Side-chain replacements in a minibinder against a Spo0A domain protein

The target was the sporulation initiation factor Spo0A C-terminal domain-containing protein from a Clostridiales bacterium.

Target sequence: MHMRNSYATAVSLGGNTSKCGYSYLASSGEIIVGLGYFPRNELNEKVYKPVAAIYRTKPHLVAREIARAVEEIWEHGDRERLRDVLGHKIIDKPTPAEVMQALANYIAEGERVIM

Starting binder sequence: SELDALRAKLAIAKRLAKEDKTTALLIATVVIWGLVQVGPNPSPEFIELLKELIKFLEEYLKNIGNGPKEKEDRAVAKRNLKRAKRMLKAVQ

Here is the predicted structure of the unmutated complex.
């Protein structure tokens, strides 16, 4: 019924889940849920910067490691689980933005995340 | 522990509150979701952290401006505060 575990959801997508991008992805989902919308044109300020502060790194490195985690999920992850989290049929590799948005919606089941 | 990690995040938000209010608020959002994921927990550590988070959000709202530039941040802070207070009532 309730909120889903963000880190558990991110690692459930599979691949080499020891990569730091999985933690960044999970935290990005939590931020987006709290915002109540996907900050499409503000990702650096609203997502990467806060995540970078949490993990004592830089926003561009957060973005890069999230992208690498999405690549890892695509190449070595669980495609069926990814489909479940995305909520639709997968035709092509999803972008980091699509995965972050889908993760936020999945975590907040019963909560509204407005595009 | 997970609660120790969340407390460390709240400390980061507190340090940033004057320099970067939006970043501080968004880190507090991560703390709230971390507390939600721990679940209802009557432990003194959980309750103390939750009370510190509520205090942080109340101070944030007291100090943030009322202009259109701050409207979104005010809404996020109010929503987070409501969640945190609801959670506190559930464990007391």

All structures and binding outcomes described here were computed, and none was measured.

Round 1 made the replacement Met87→Tyr in helix 4 of the binder, where methionine had no steady contact with the target. Predicted binding was stronger, and the variant became the template, the design on which further changes were built. Tyr87 only grazed target Met115, but binder Trp33 and Arg83 gained packing against target Ile107 and Glu111, respectively. The ring may have helped indirectly by settling these side chains.

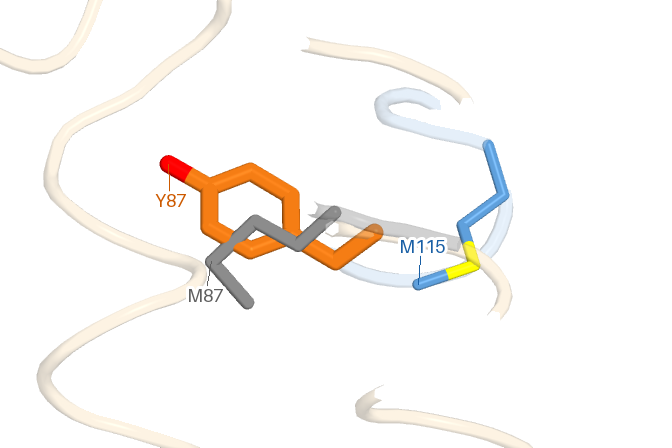
Met87→Tyr beside target Met115, with the old side chain gray, the new one orange and the target blue. The close-ups each come from a single predicted structure, whose polar contacts are dashed; some don't hold up in repeat predictions, and the text doesn't count them.

Round 2 tested Leu26→Glu/Gln37→Met in helix 2. Leu26 had nestled among target Ile31, Leu35, Lys46 and Pro50, while Gln37 had hydrogen-bonded to target Asn5, Ser6 and Glu30. The pair scored far below the template and gave no reliable binding pose. Burying a charge among nonpolar groups and removing hydrogen bonds were both plausible causes.

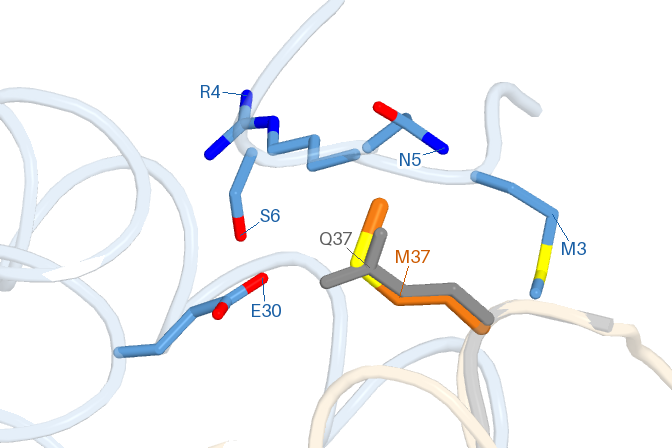
Gln37→Met, overlaid on the template's pose, near target Asn5, Ser6 and Glu30.

In round 3, Lys9→Phe/Val76→Ser changed a helix 1 residue lying against target Ile54 and a helix 4 residue lying against target Leu35. The variant was predicted to bind more weakly. Phe9 retained its partner, whereas Ser76 merely brushed target Gly34, and binder Thr29 lost its packing on that glycine. Uncovering the target leucine may have mattered, although neither replacement was tested alone.

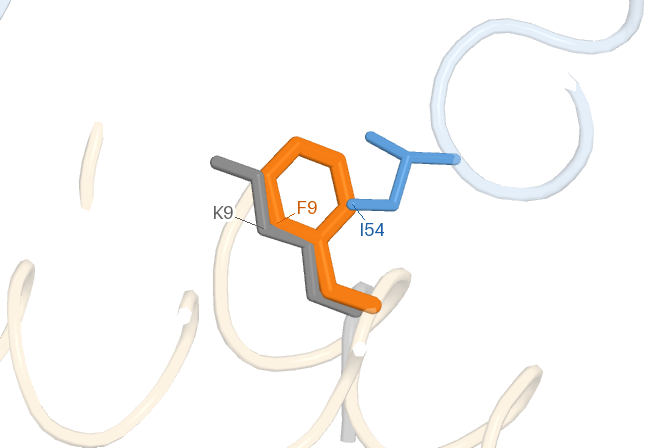
Lys9→Phe beside target Ile54.

Round 4 introduced Thr29→Lys where helix 2 rested against target Gly34. This came out far behind in the prediction. Lys29 hydrogen-bonded to the glycine backbone, but the pose shifted. Despite new contacts elsewhere, binder Lys9, Thr22 and Leu26 parted from target Ile54, Lys46 and Ile31, respectively. Glycine lets a neighboring helix approach closely, which probably left too little room for lysine.

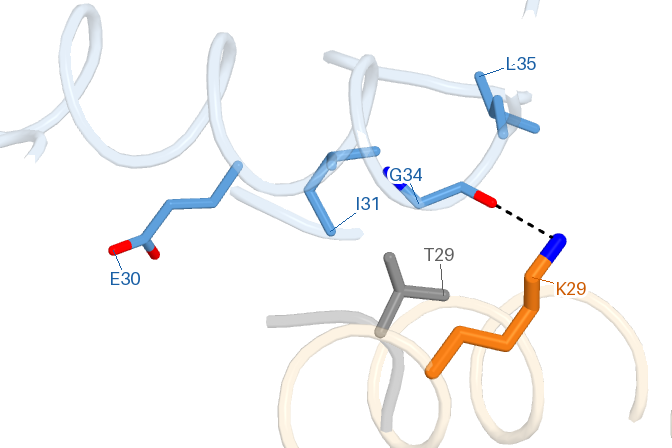
Thr29→Lys with target Glu30, Ile31, Gly34 and Leu35.

Round 5 examined Glu72→Phe in helix 4. The glutamate had packed against and hydrogen-bonded to target Tyr37 and formed a salt bridge with target Lys46, while lying near the like charge of target Glu42. The replacement was predicted to be strongly deleterious. Phe72 packed against target Leu35, Tyr37 and Lys46, but binder Val76 lost its contact with that leucine, and binder Gln37 its hydrogen bonds to target Ser6. The bulky ring may have disturbed the seating of the binder.

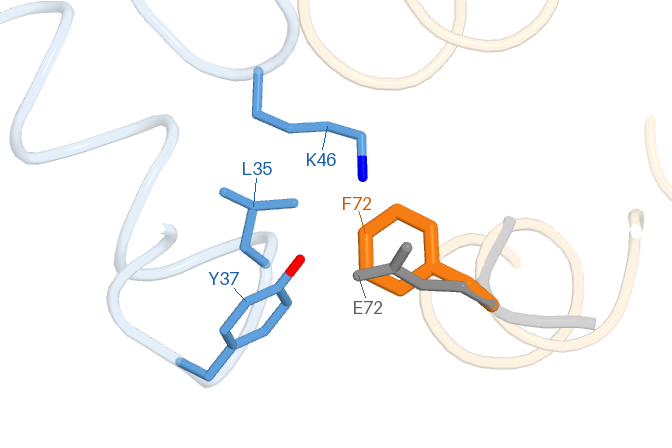
Glu72→Phe with target Leu35, Tyr37 and Lys46.

Leu26→Asp/Trp33→Phe followed in round 6. Leu26 had filled the patch around target Ile31 and Leu35, while Trp33, further along helix 2, had hydrogen-bonded to target Ser6 and touched target Glu30, Val33, Ile107 and Glu111. Predicted binding was much weaker, and the binder could not be placed with confidence. A carboxylate in the leucine's nonpolar site was a likely cause, though the altered ring could have contributed.

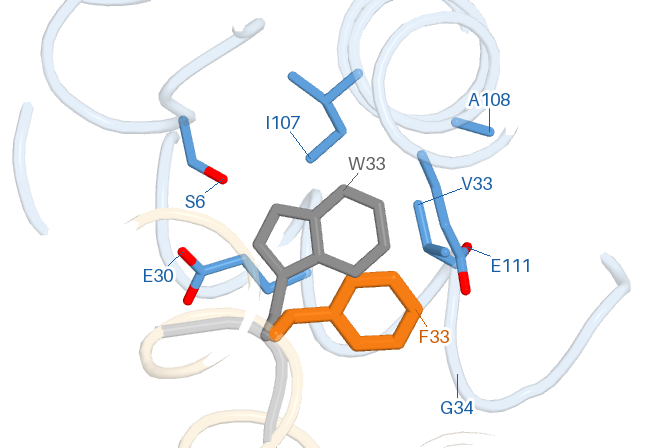
Trp33→Phe, overlaid on the template's pose, near target Ser6, Glu30, Val33, Ile107 and Glu111.

Round 7 tried Glu72→Asn, again changing the partner of target Tyr37 and Lys46. This was predicted to be neutral, and the template was retained. Asn72 made only glancing contact with the tyrosine, the salt bridge disappeared, and binder Gln37 again lost its bonds to target Ser6. Those interactions therefore seemed dispensable, suggesting that phenylalanine had suffered from its bulk or nonpolar character.

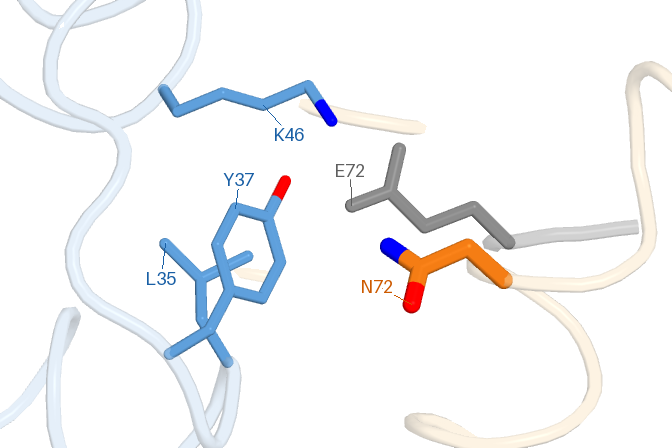
Glu72→Asn with target Leu35, Tyr37 and Lys46.

In round 8, Ile27→Leu altered a helix 2 residue packed against target Pro50 and Ile54. The variant scored below the template. Leu27 kept both partners, but binder Ile12 and Val30 lost contact with target Ile54, and binder Trp33 with target Glu30. Moving the side chain's branch point apparently sufficed to unsettle the surrounding packing.

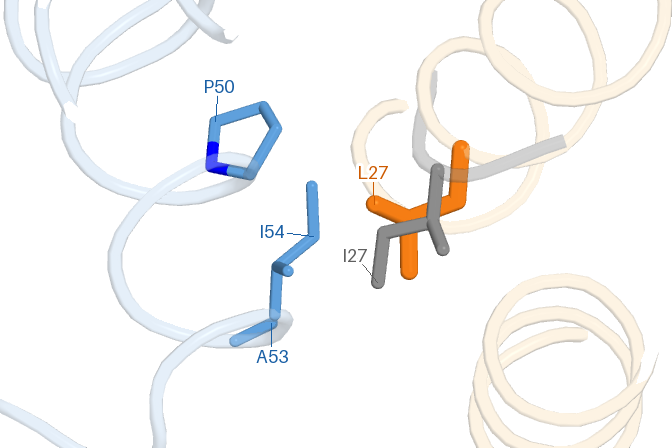
Ile27→Leu with target Pro50, Ala53 and Ile54.

Round 9 placed Ser43→Pro in a binder loop, at a position with no lasting target contact. Predicted binding was essentially unchanged, and the replacement was not kept. Proline made no steady contact either, and the loop presumably tolerated its rigidity.

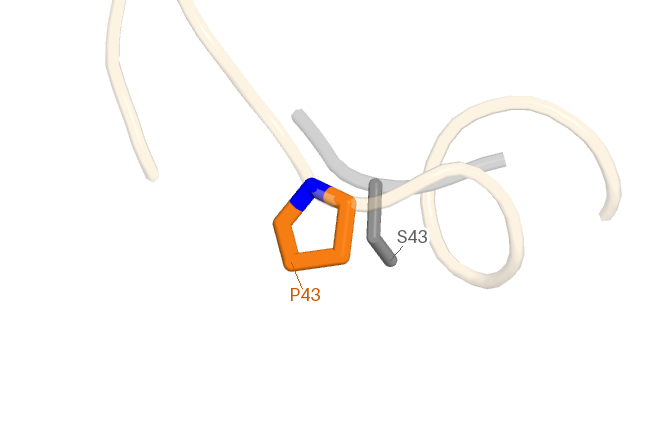
Ser43→Pro, with no target residue close enough to draw.

Round 10 returned to the binder residue facing target Pro50 and Ile54, with Ile27→Tyr. The variant was predicted to bind far more weakly, and no dependable pose emerged. A site sensitive even to the shape of leucine probably could not accommodate a large ring with a polar tip.

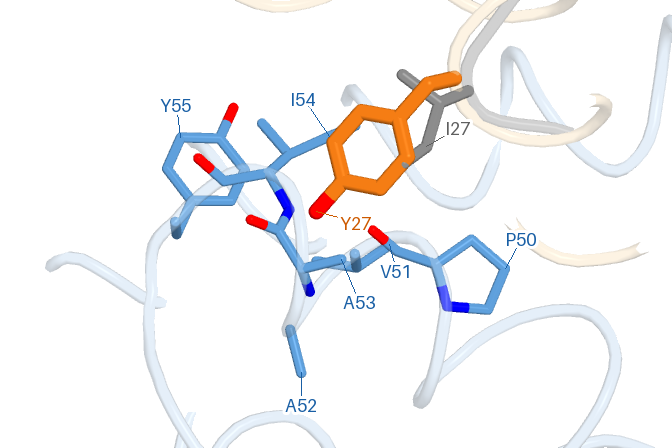
Ile27→Tyr, overlaid on the template's pose, near target Pro50, Ala53 and Ile54.

Round 11 combined Val30→Phe/Glu72→Asp. Val30, in helix 2, had touched target Glu30, Ile31 and Ile54, and Glu72 had engaged target Tyr37 and Lys46. The combination scored far below the template. Phe30 kept valine's partners and reached target Ser27, but binder Leu26 and Ile12 lost target Ile31 and Ile54, respectively. Asp72 scarcely reached the tyrosine. Since the similarly short asparagine had been tolerated there, crowding by Phe30 seemed the likelier cause, though it was not isolated.

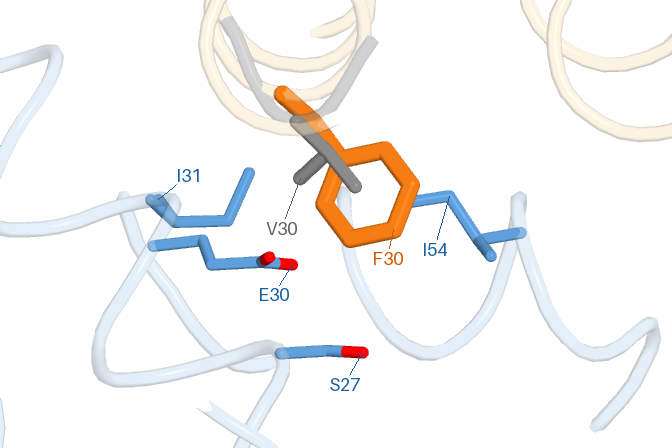
Val30→Phe with target Ser27, Glu30, Ile31 and Ile54.

In round 12, Leu26→Tyr/Arg83→Leu changed the leucine seated among target Ile31, Leu35, Lys46 and Pro50, together with a helix 4 arginine salt-bridged to target Glu111. The pair was predicted to be severely deleterious and yielded no trustworthy pose. Tyrosine may have overfilled the leucine's site, but the cost of losing the arginine could not be separated out.

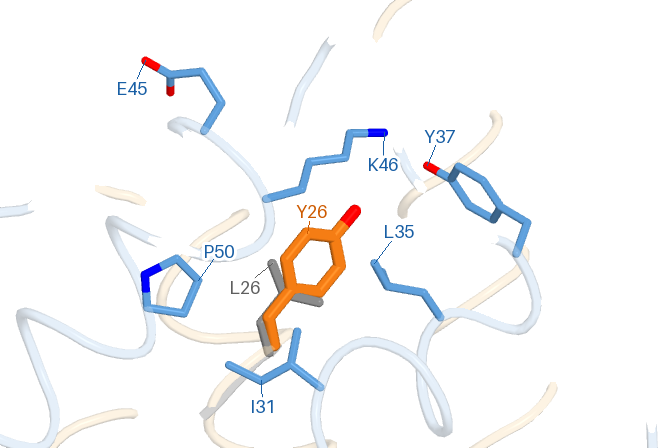
Leu26→Tyr with target Ile31, Leu35, Lys46 and Pro50.

Round 13 tested Val30→Ala/Gln37→Lys. The valine had packed against target Glu30, Ile31 and Ile54, and the glutamine had bonded to target Asn5, Ser6 and Glu30. This variant came out behind in the prediction. Ala30 hardly reached the target, Lys37 kept only packing against target Asn5, and binder Leu26 lost target Ile31. A new salt bridge from binder Lys9 to target Glu30 apparently did not offset the lost packing and hydrogen bonds.

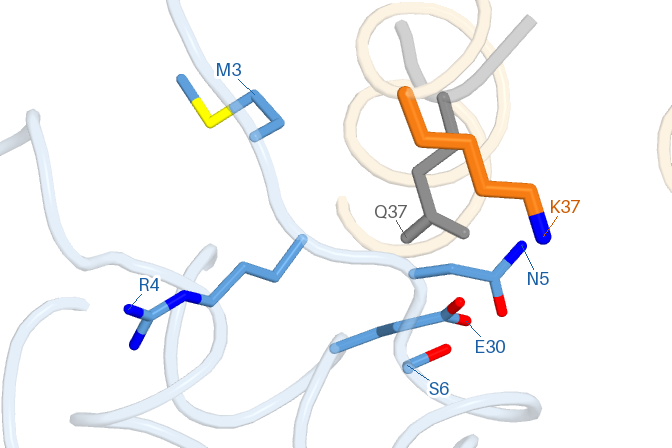
Gln37→Lys with target Asn5, Ser6 and Glu30.

Round 14 changed neighbors in helix 2 with Ile32→Phe/Trp33→Ser. Ile32 had lacked a steady target contact, whereas Trp33 had engaged target Ser6, Glu30, Val33, Ile107 and Glu111. The variant was predicted to bind much more tightly and became the new template. Phe32 packed against target Met115, while Ser33 touched target Glu30 and hydrogen-bonded to target Glu111. Binder Val36 gained packing against target Glu111 and Met115, although a few contacts elsewhere lapsed, including the bond from binder Gln37 to target Asn5. Removing the large indole may have let the helix settle as the new ring reached the methionine, but the gain could be credited only to the pair.

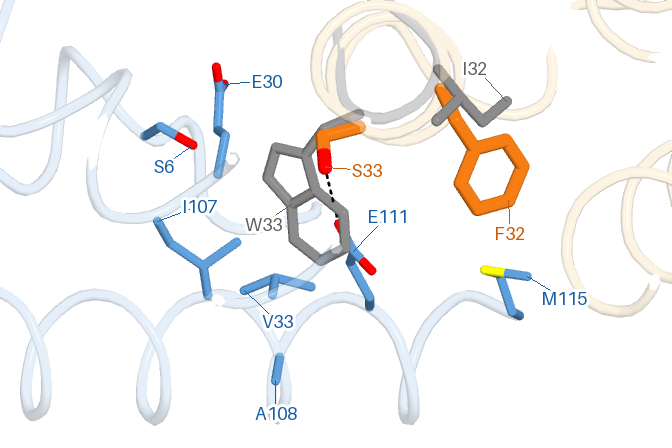
Ile32→Phe/Trp33→Ser with target Ser6, Glu30, Glu111 and Met115.

Round 15 made the replacement Arg83→Lys at the salt bridge to target Glu111. It scored about level with the template and was not adopted. Lys83 lay against target Met115 instead, while binder Tyr87 lost its contact with that residue. The salt bridge may have contributed little, or the rearranged contacts may have compensated.

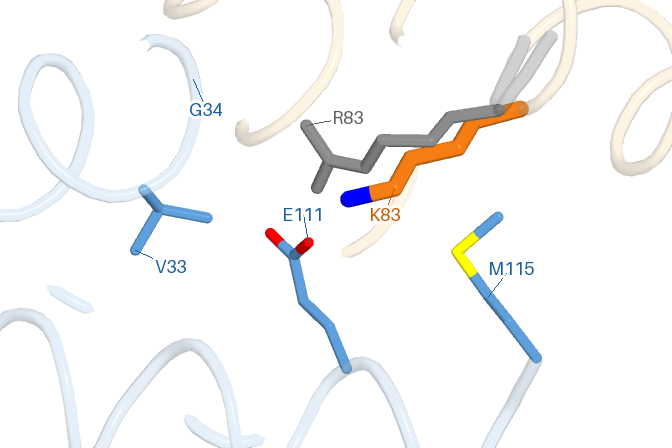
Arg83→Lys with target Val33, Gly34, Glu111 and Met115.

In round 16, Gln37→Asp changed a residue that now packed against target Asn5 and Ser6 and hydrogen-bonded to target Ser6 and Glu30. Predicted binding was about the same, so the template stood. Asp37 bonded to target Asn5, and binder Phe32 and Val36 picked up target Met1, while some contacts with target Glu111 and Met115 were lost. Gains and losses seemingly balanced.

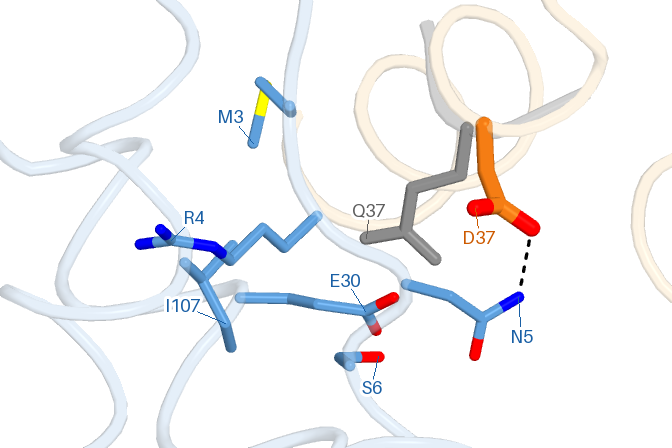
Gln37→Asp with target Asn5, Ser6 and Glu30.

Round 17 reversed a charge in helix 4 with Arg86→Glu, where the arginine had only skimmed target Met115. The change was predicted to be neutral and was set aside. Glu86 had no steady target contact, so the position was probably too peripheral for its charge to matter.

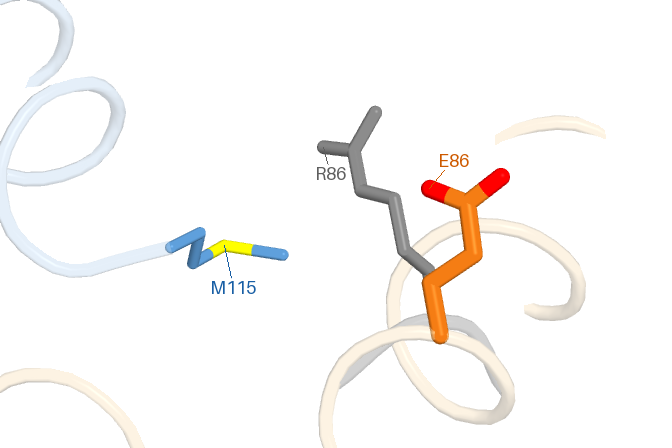
Arg86→Glu near target Met115.

Round 18 paired Lys55→Ala/Lys82→Arg in helices 3 and 4, where neither lysine had a persistent target contact. The variant came out even in the prediction and was not carried forward. The new residues also stayed clear of the target, which likely explained the lack of effect.

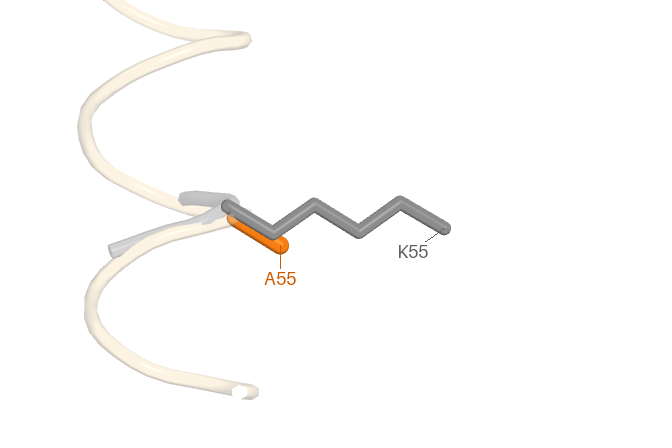
Lys55→Ala, with no target residue close enough to draw.

The best design overall was the template from round 14, carrying Ile32→Phe/Trp33→Ser/Met87→Tyr. Its predicted binding was far stronger than that of the starting design, and its interface was modelled with confidence.

Final binder sequence: SELDALRAKLAIAKRLAKEDKTTALLIATVVFSGLVQVGPNPSPEFIELLKELIKFLEEYLKNIGNGPKEKEDRAVAKRNLKRAKRYLKAVQ

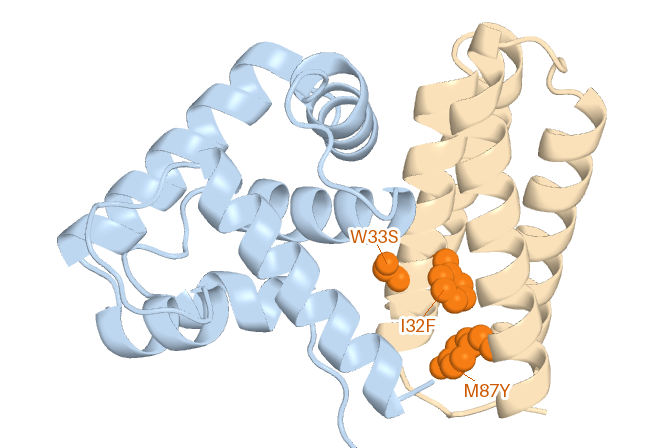
The final complex, with the target pale blue, the binder pale orange and the side chains that differ from the start as orange spheres.

The predictions favored an interface carried by binder helix 2, with the aliphatic Leu26, Ile27 and Val30 covering target Ile31, Leu35, Pro50 and Ile54, and the compact Thr29 facing target Gly34. Further along, they favored aromatic Phe32 together with small, polar Ser33, which joined Val36 and the helix 4 ring of Tyr87 around target Glu111 and Met115. The polar rim of the binder was more forgiving, accepting Gln or Asp at position 37, Glu or Asn at 72, and Arg or Lys at 83. The predictions argued against Leu or Tyr at binder position 27, Lys at 29 and Phe at 72. On the less direct evidence of paired replacements, they also disfavored an acidic or aromatic residue at 26 and a much larger or smaller one at 30.